The target is 40S ribosomal protein S7 from Paramecium: MAANKFWKKTELSNLEQQVGVALTQIEQSLADAKNLKLSSVVDYTAKINAKKQVYLVYIPHPCLSVFNKVSSKLLPELEKRLKATILVVAKRTIESKWVKSHRSQTRPNSRTLTSVYDAILEDLVAPTFILGRRTRVRVDGTKFYRIFLDEQDKAELEPRLDAVKAVYKLLTTRDLEFEFRRDDVFYSKRGASKKVQRKQ

The starting binder is a nanobody, numbered sequentially along its chain: QVQLQESGGGLVQAGGSLRLSCAASGSDLGLNPSGWYRQAPGKQRELVAAIRRKGRTDYANSVKGRFTISRDNAANTVYLQMNSLKPEDTAVYYCNVVERLRYRGPLEYWGQGTQVTVSS

Modelled complex:
């Protein structure tokens, strides 16, 4: 039932009902998705002037591990049933530096603006991994971010990247440029046995 | 905790074959790239073969056509089939796994190594 898929106290929108029904149908053939819950769904189609429907699905942060486990199978099935691009992010809290200074409390690194924005991007590109990122500054002082993605995931991910860029821009004001690269972890690790687990 | 257990090394005549195994615990080899490196005395450790998450393989030029890397996801084990062995293949062979983590950089794990000696 669609209501059982949402950790939400308010009434479900029509879109949320449709996504919940689709998820319930998919979990019949994808049992690992039964533990996935949703927080809300937002229609981004008009906000990014997209030709194809784009929905942003928020999940509770504790559901990240379930989502990451099933995302490669779940996302294509959701997109097929809803005839839309489906983007998923976990809900996160950003705490200001003001809270730190006025409450005499430490702010967890996971709640800084930069950490949350980086984590949102990791969510949006799942199931692929970000191989690297570079910050570039234009002549006018504005920034853009080069994001390196695994070329093995190009076929699944490339059709979604315009939506990812546009939604991420609205969420964070950051400009992204995606590049598909060969994962070079093996080629750059000559002598790596001396440096296991440095700089996670 | 990720642990890697290599086996299958030993002494073999030139032209012979060996099969190395690396059984992993604490890391899912179906999700994480793995591979084999080797180090001969007086030489730097070099990549021999790698297998990536979606099964793409890479080989050093010196072993192409003779060595085959494969993976059994149910047994969580990566293999190196070494055929047509040459004395130049004599080295300690190490299993390597790169565990990809979201929201931070990857972690590397290495086995203890297994000796392969090819006699002429």
């Amino acid at each position: 039932m669609a209501a059982n898929k949402f950790w939400k106290k308010t009434e479900l929108s029509n879109l949320e009902q449709q996504v919940g029904v689709a998820l319930t149908q998919i979990e019949q053939s994808l049992a690992d998705a039964k533990n996935l819950k949703l927080s809300s769904v937002v229609d981004y189609t008009a906000k990014i002037n997209a030709k194809k429907q784009v929905y942003l699905v928020y999940i509770p942060h504790p559901c990240l591990s379930v989502f990451n486990k099933v995302s490669s199978k779940l996302l294509p099935e959701l997109e097929k049933r809803l005839k839309a691009t489906i983007l998923v992010v976990a809900k996160r809290t950003i705490e200001s530096k003001w809270v730190k200074s006025h409450r005499s409390q430490t702010r967890p690194n996971s709640r800084t603006l930069t950490s949350v924005y980086d984590a949102i991007l990791e969510d949006l590109v799942a199931p692929t991994f970000i191989l690297g990122r570079r910050t570039r500054v234009r002549v006018d002082g504005t920034k853009f971010y080069r994001i390196f993605l695994d070329e093995q995931d190009k076929a699944e991910l490339e059709p979604r990247l315009d939506a990812v860029k546009a939604v991420y821009k609205l969420l964070t004001t950051r400009d992204l440029e995606f590049e598909f690269r060969r994962d070079d972890v093996f080629y750059s690790k000559r002598g790596a046995s001396k440096k296991v687990q440095r700089k996670q | 905790q990720v642990q890697l257990q290599e086996s299958g090394g030993g002494l073999v005549q030139a032209g012979g074959s060996l099969r190395l195994s690396c059984a992993a615990s604490g890391s899912d080899l179906g999700l994480n790239p793995s591979g084999w490196y080797r180090q001969a005395p007086g030489k730097q450790r070099e990549l021999v073969a790698a297998i990536r998450r979606k099964g793409r393989t890479d080989y050093a030029n010196s072993v192409k056509g003779r060595f085959t890397i494969s993976r059994d996801n149910a047994a969580n084990t990566v293999y190196l089939q070494m055929n047509s062995l040459k004395p130049e293949d004599t080295a300690v062979y190490y299993c390597n796994v790169v565990e990809r983590l979201r929201y931070r950089g990857p972690l590397e794990y290495w086995g203890q190594g297994t000796q392969v000696t090819v006699s002429s």

All structures here are computed, and whether a change strengthens, weakens or preserves binding is predicted rather than measured.

## Design 1: Asp58

The binder's Asp58, in CDR2, forms a salt bridge with target Arg182 and hydrogen-bonds to target Tyr187. Is p.Asp58Asn predicted to bind better, worse or the same as the starting design?

Worse, and it cannot be placed reliably on the target. Asparagine keeps the shape but loses the charge, so the salt bridge probably matters. The starting design remains the working design.

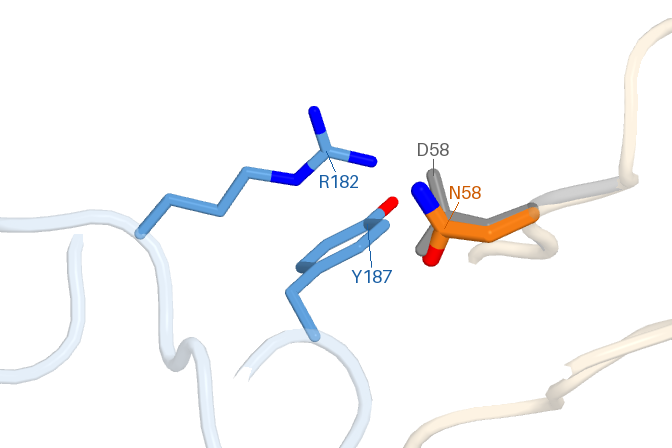
The p.Asp58Asn variant laid onto the earlier pose near Arg182 and Tyr187, with the old side chain gray, the new one orange and target residues blue. Here and below, any dashes link polar atoms that lie close in one sampled model; the text counts only contacts that most of the models share.

## Design 2: Gly35, Asp58, Leu101

Alongside Asp58, the binder's Gly35 (CDR1) grazes target Phe186, and Leu101 (CDR3) grazes target Phe129. Does p.Gly35Ile/p.Asp58Leu/p.Leu101Met reduce the predicted hold?

Yes, the modelled hold is reduced, and no dependable pose emerges. Losing the charge at 58 may again contribute, though the changes cannot be separated.

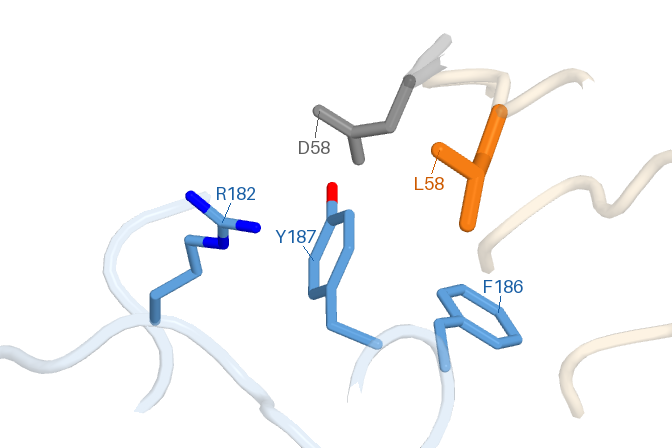
The p.Asp58Leu change beside target Arg182, Phe186 and Tyr187.

## Design 3: Arg100

In CDR3, Arg100 lies against target Phe129 and pairs with target Asp183. Does p.Arg100Trp improve predicted affinity?

No, computed affinity drops, and the binder's placement is uncertain. Tryptophan offers a broad surface but cannot form the salt bridge, a likely cost.

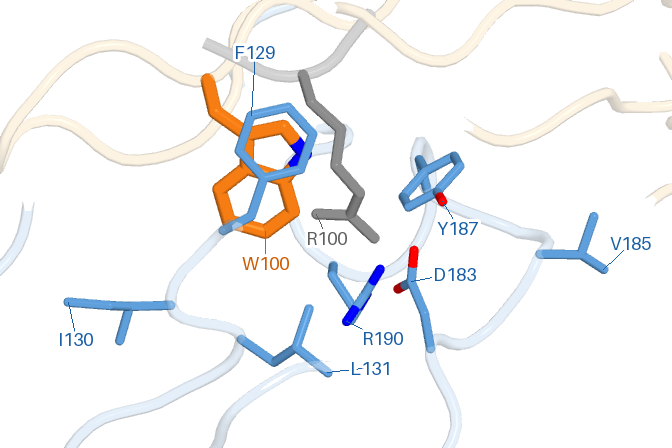
The p.Arg100Trp change near target Phe129, Leu131, Asp183 and Val185.

## Design 4: Ser34, Asn96, Arg100

The binder's Ser34 (CDR1) and Asn96 (CDR3) only brush target Phe186, while Arg100 pairs with target Asp183. Is p.Ser34Met/p.Asn96Ile/p.Arg100Lys a predicted gain in affinity?

No, it lowers expected affinity and yields no trustworthy complex. Lysine keeps the charge without arginine's flat, hydrogen-bonding tip, but either larger side chain near Phe186 could equally be responsible.

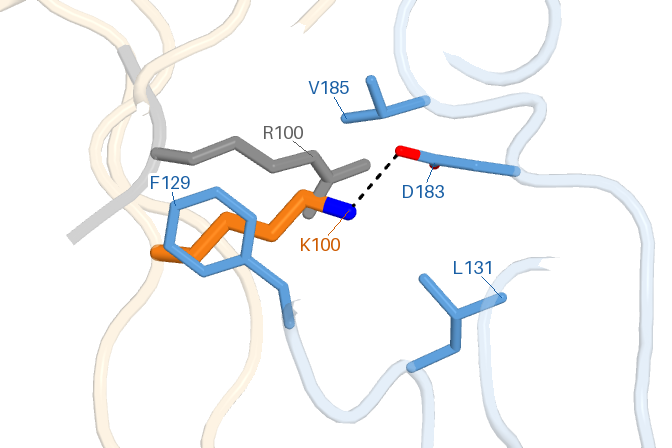
The p.Arg100Lys change near target Phe129, Asp183 and Val185.

## Design 5: Arg53

Arg53, in CDR2, makes a salt bridge with target Asp153. Is p.Arg53His predicted to be better, worse or the same for binding?

Worse, with no convincing pose. Histidine is shorter and mostly neutral, so it probably cannot sustain that pairing.

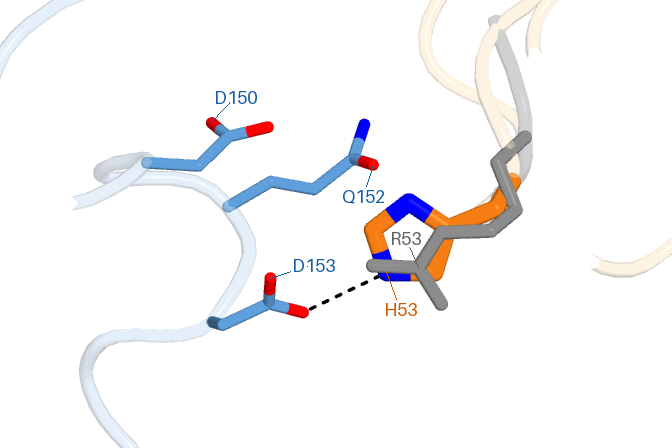
The p.Arg53His change beside target Asp150, Gln152 and Asp153.

## Design 6: Arg52

Arg52, in CDR2, touches target Gln152 and Asp183, bonds to the latter's backbone, and sits near the like charge of target Arg182. Does p.Arg52Tyr loosen the modelled hold?

No, the predicted hold becomes far firmer. Tyr52 rests on target Asp183 and Phe186, and as the pose shifts, binder Arg56 takes up a bond to the Asp183 backbone. Relief from repulsion and added aromatic packing plausibly explain the gain. This becomes the working design.

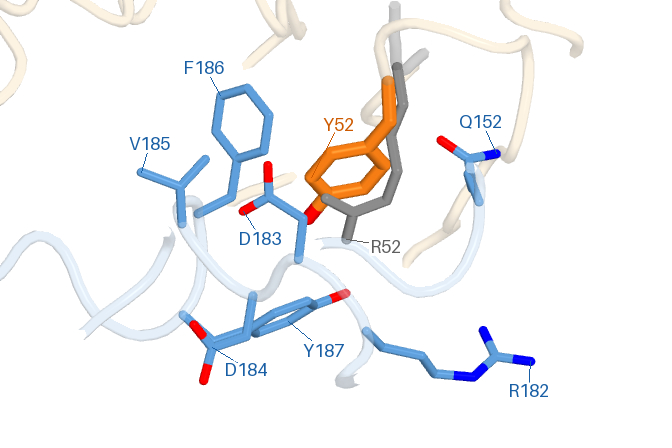
The p.Arg52Tyr change among target Gln152, Arg182, Asp183 and Phe186.

## Design 7: Pro33, Arg102, Leu107

Pro33 (CDR1) rests on target Val185 and Phe186. In CDR3, Arg102 bonds to target Asn68 and the backbone of Pro127 and Thr128, while Leu107 touches target Ser193. Does p.Pro33Asp/p.Arg102Tyr/p.Leu107Ala improve computed affinity?

No, predicted affinity drops sharply. Asp33 sits near the like charge of target Asp183, Tyr102 touches target Leu64, Asn68 and Ala126 without the old hydrogen bonds, and Ala107 makes little contact. Repulsion and lost bonds may both contribute.

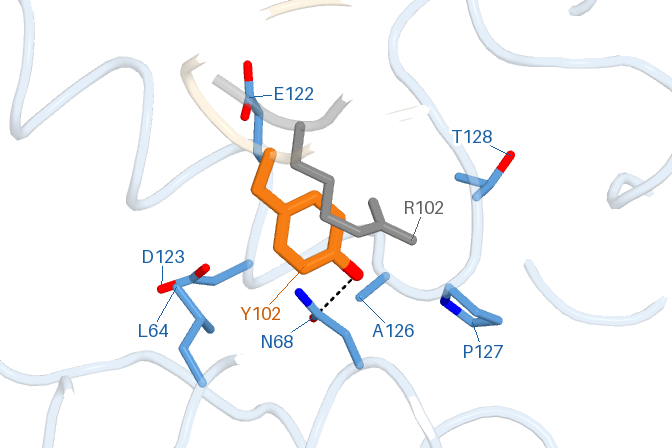
The p.Arg102Tyr change near target Leu64, Asn68, Ala126, Pro127 and Thr128.

## Design 8: Lys54

Lys54, in CDR2, bonds to target Gln152 and forms salt bridges with target Asp153 and Glu156. Is p.Lys54Gln a predicted gain in affinity?

No, computed affinity is about unchanged. In a shifted pose, Gln54 hydrogen-bonds to target Asp150 and Asp153, which may offset the lost salt bridges here. The working design keeps lysine.

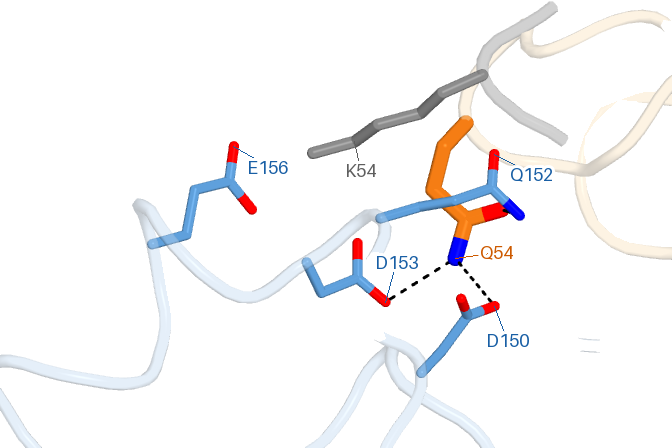
The p.Lys54Gln change beside target Asp150, Gln152, Asp153 and Glu156.

## Design 9: Arg104

Arg104, in CDR3, has no lasting contact with the target. Is p.Arg104Met predicted to bind better, worse or the same?

About the same. Met104 merely grazes target Arg198, so neither side chain seems to contribute much in this pose. The change is not kept.

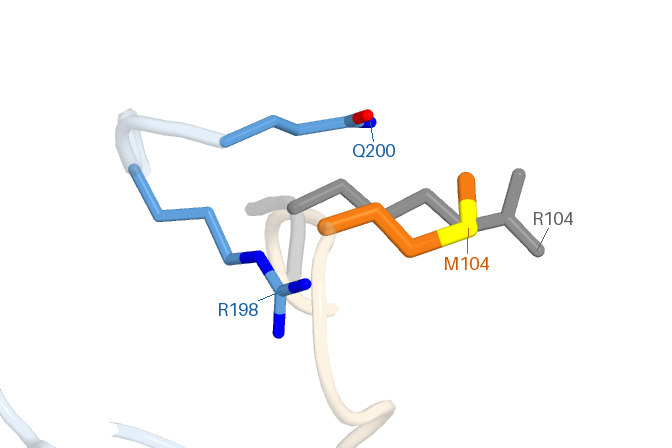
The p.Arg104Met change near target Arg198 and Gln200.

## Design 10: Pro33, Val98, Tyr103

The binder's Pro33 and Val98 (CDR3) both contact target Val185 and Phe186. Tyr103 (CDR3) lies against target Leu64, Ala119 and Glu122 and bonds to Asp123. Does p.Pro33Asn/p.Val98Ile/p.Tyr103Gly weaken the predicted hold?

No, the modelled hold becomes firmer. Asn33 and Ile98 keep the old contacts, Ile98 also reaches target Arg190, and Gly103 gives up nearly all of tyrosine's. Fuller packing or a freer loop might help, but no single change can be credited. All three enter the working design.

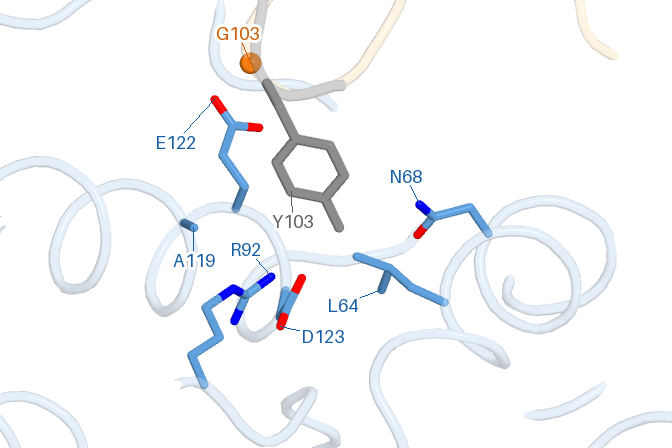
The p.Tyr103Gly change near target Leu64, Ala119, Glu122 and Asp123.

## Design 11: Tyr52, Gly103, Tyr109

Binder Tyr52 rests on target Asp183 and Phe186, Gly103 skims target Glu122, and Tyr109 (CDR3) touches target Lys195. Does p.Tyr52Lys/p.Gly103His/p.Tyr109Asp improve expected affinity?

No, predicted affinity falls steeply. His103 regains several of the earlier tyrosine's contacts, but Asp109 loses touch with the target. Lys52 still meets Phe186, yet returns a positive charge to the position where removing arginine helped, a plausible contributor.

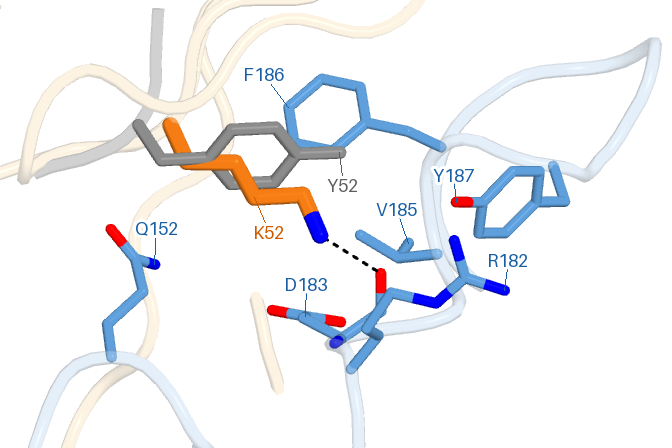
The p.Tyr52Lys change among target Gln152, Arg182, Asp183 and Phe186.

## Design 12: Lys54

In the current working design, Lys54 still pairs with target Asp153 and Glu156. Is p.Lys54Gln a predicted gain in this setting?

No, it reduces computed affinity. Gln54 bonds to target Asp150 and Asp153 as before, while binder Arg53 again loses its bridge to Asp150 and Asn33 leaves target Val185. The contacts do not clearly explain the different outcome, but glutamine's adequacy seems to depend on the rest of the binder.

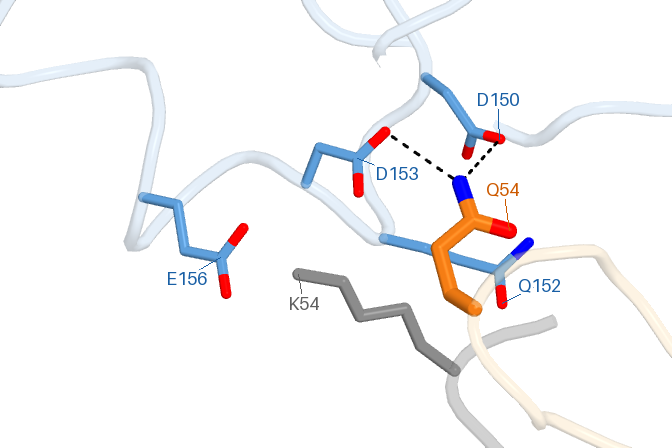
The p.Lys54Gln change with target Asp150, Asp153 and Glu156.

## Design 13: Arg104, Pro106, Glu108

In CDR3, Arg104 has no stable partner, Pro106 touches target Val185 and Arg190, and Glu108 pairs with target Arg190 and Lys194. Is p.Arg104Met/p.Pro106Thr/p.Glu108Ser predicted to bind better, worse or the same?

Better. Thr106 and Ser108 make only faint contact, but Met104 now lies against target Ile130, Gly132 and Arg133, and binder Arg102 gains a bridge to target Glu122. Since p.Arg104Met alone made little difference earlier, its companions may let the loop settle differently. All three are carried forward.

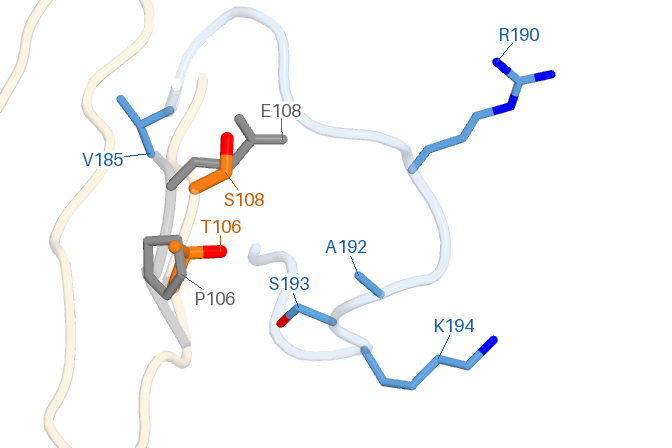
The p.Pro106Thr/p.Glu108Ser changes near target Val185, Arg190, Ser193 and Lys194.

## Design 14: Lys54

Binder Lys54 continues to touch target Gln152 and bridge to Asp153 and Glu156. Does p.Lys54Asn reduce the modelled hold?

Yes, the predicted hold is greatly reduced. Asn54 keeps only the Gln152 contacts, and the shifted pose pulls binder Tyr52 off target Asp183. Asparagine lacks lysine's charge and is probably too short for glutamine's substitute bonds.

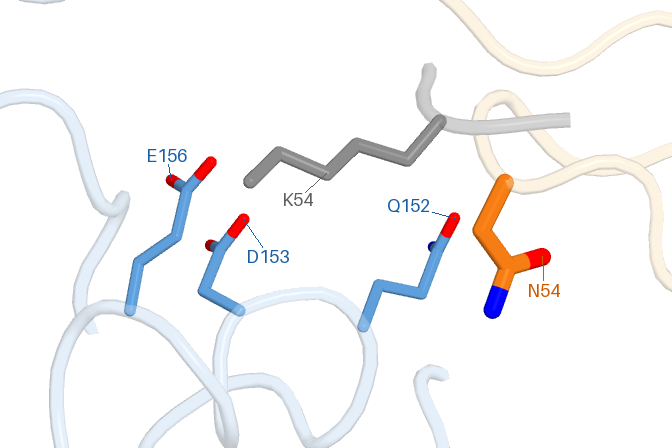
The p.Lys54Asn change beside target Gln152, Asp153 and Glu156.

## Design 15: Gly35, Arg53, Thr106

Binder Gly35 grazes target Phe186, Arg53 pairs with target Asp150 and Asp153, and Thr106 brushes target Val185 and Ser193. Does p.Gly35Thr/p.Arg53Asn/p.Thr106Ser improve predicted affinity?

No, computed affinity drops heavily, and no reliable arrangement is found. Losing the charge at 53 would fit the histidine result, though the other changes may share the blame.

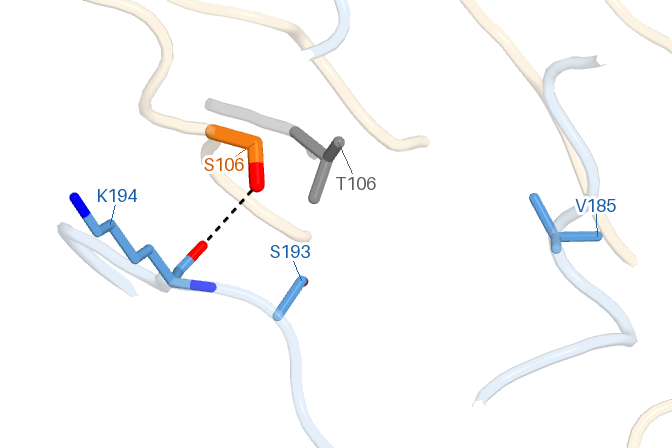
The p.Thr106Ser change near target Val185, Ser193 and Lys194.

## Design 16: Leu107

Binder Leu107 now makes no consistent target contact. Is p.Leu107Pro a predicted gain in affinity?

No, it greatly reduces expected affinity. Pro107 finds no partner either, but the pose shifts and binder Arg102 loses its bond to the backbone of target Ala119. Proline's restricted backbone may distort CDR3.

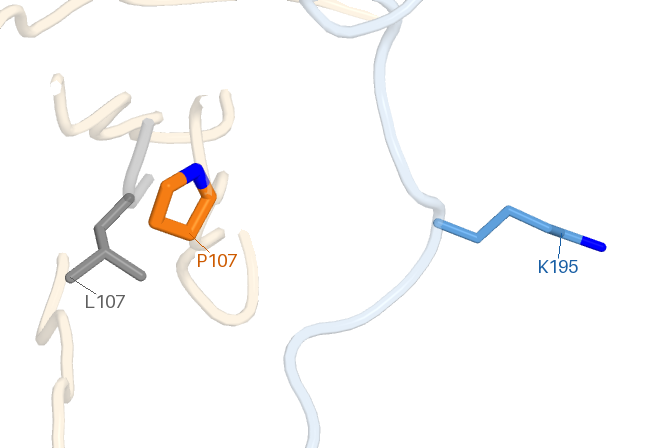
The p.Leu107Pro change near target Lys195.

## Design 17: Tyr52, Leu101, Ser108

Binder Tyr52 engages target Asp183 and Phe186, Leu101 skims target Phe129, and Ser108 brushes target Lys195 and Val196. Is p.Tyr52Asn/p.Leu101Pro/p.Ser108Gln predicted to bind better, worse or the same?

Far worse. Asn52 bonds to target Gln152 and still touches Phe186, Pro101 loses contact, and Gln108 makes a backbone bond with target Val196. Framework residues Tyr37 and Leu47 come away from Phe186. Losing the aromatic ring and stiffening CDR3 are both possible causes.

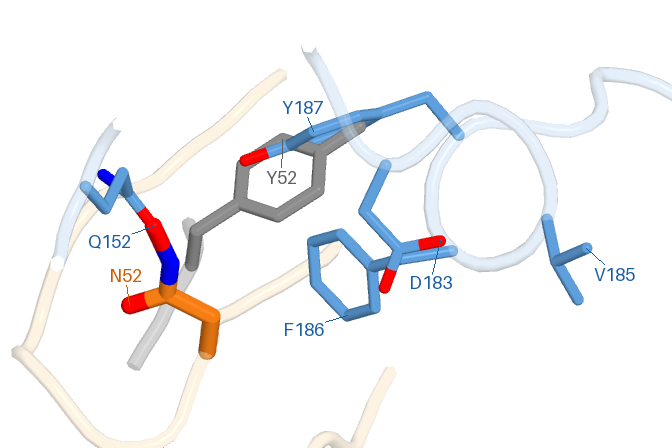
The p.Tyr52Asn change among target Gln152, Asp183 and Phe186.

## Design 18: Gly35, Thr106, Leu107

Binder Gly35 lightly touches target Phe186, Thr106 skims target Val185 and Ser193, and Leu107 has no regular partner. Does p.Gly35Ser/p.Thr106Trp/p.Leu107Phe loosen the predicted hold?

Yes, the modelled hold is reduced. Ser35 meets target Phe186, Trp106 meets Val185, and Phe107 reaches Val196 and Arg198, but binder Arg102 loses its bonds to target Ala119 and Glu122. The added bulk may displace the loop.

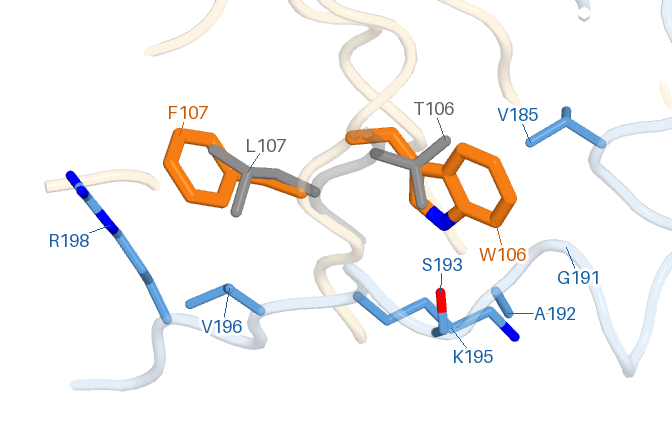
The p.Thr106Trp/p.Leu107Phe changes near target Val185, Ser193, Val196 and Arg198.

## What does this target want from a binder?

The best overall is design 13, predicted to bind far better than the start, with a confidently modelled interface. It carries p.Pro33Asn/p.Arg52Tyr/p.Val98Ile/p.Tyr103Gly/p.Arg104Met/p.Pro106Thr/p.Glu108Ser.

Its sequence is: QVQLQESGGGLVQAGGSLRLSCAASGSDLGLNNSGWYRQAPGKQRELVAAIYRKGRTDYANSVKGRFTISRDNAANTVYLQMNSLKPEDTAVYYCNVIERLRGMGTLSYWGQGTQVTVSS

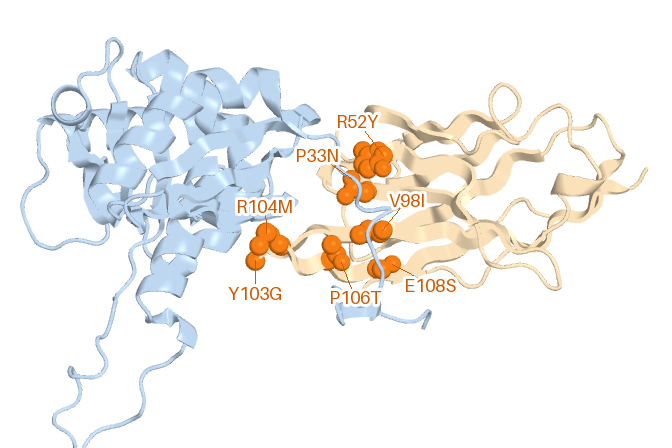
The final complex, with the target pale blue, the binder pale orange and side chains that differ from the start as orange spheres.

The predictions favor enclosing target Phe186 with uncharged side chains: the binder's Asn33, Tyr37, Leu47, Ala50, Tyr52 and Ile98. Tyrosine at 52 is the only change that brings a gain by itself.

They also favor long, positive side chains facing the target's acids. Binder Arg53 and Lys54 serve Asp150, Asp153 and Glu156, Arg100 serves Asp183 and Asp184, and Arg102 serves Glu122 and Asp123. Binder Asp58 appears worth keeping, although its bridge to target Arg182 is absent from the final model. Small residues at 103, 106 and 108, with methionine at 104, are favored only as parts of combinations.

The predictions argue against neutralizing binder positions 53, 54, 58 or 100, a positive charge at 52, and proline at 107. Every design that enlarges Gly35 also fares worse, though always alongside other changes.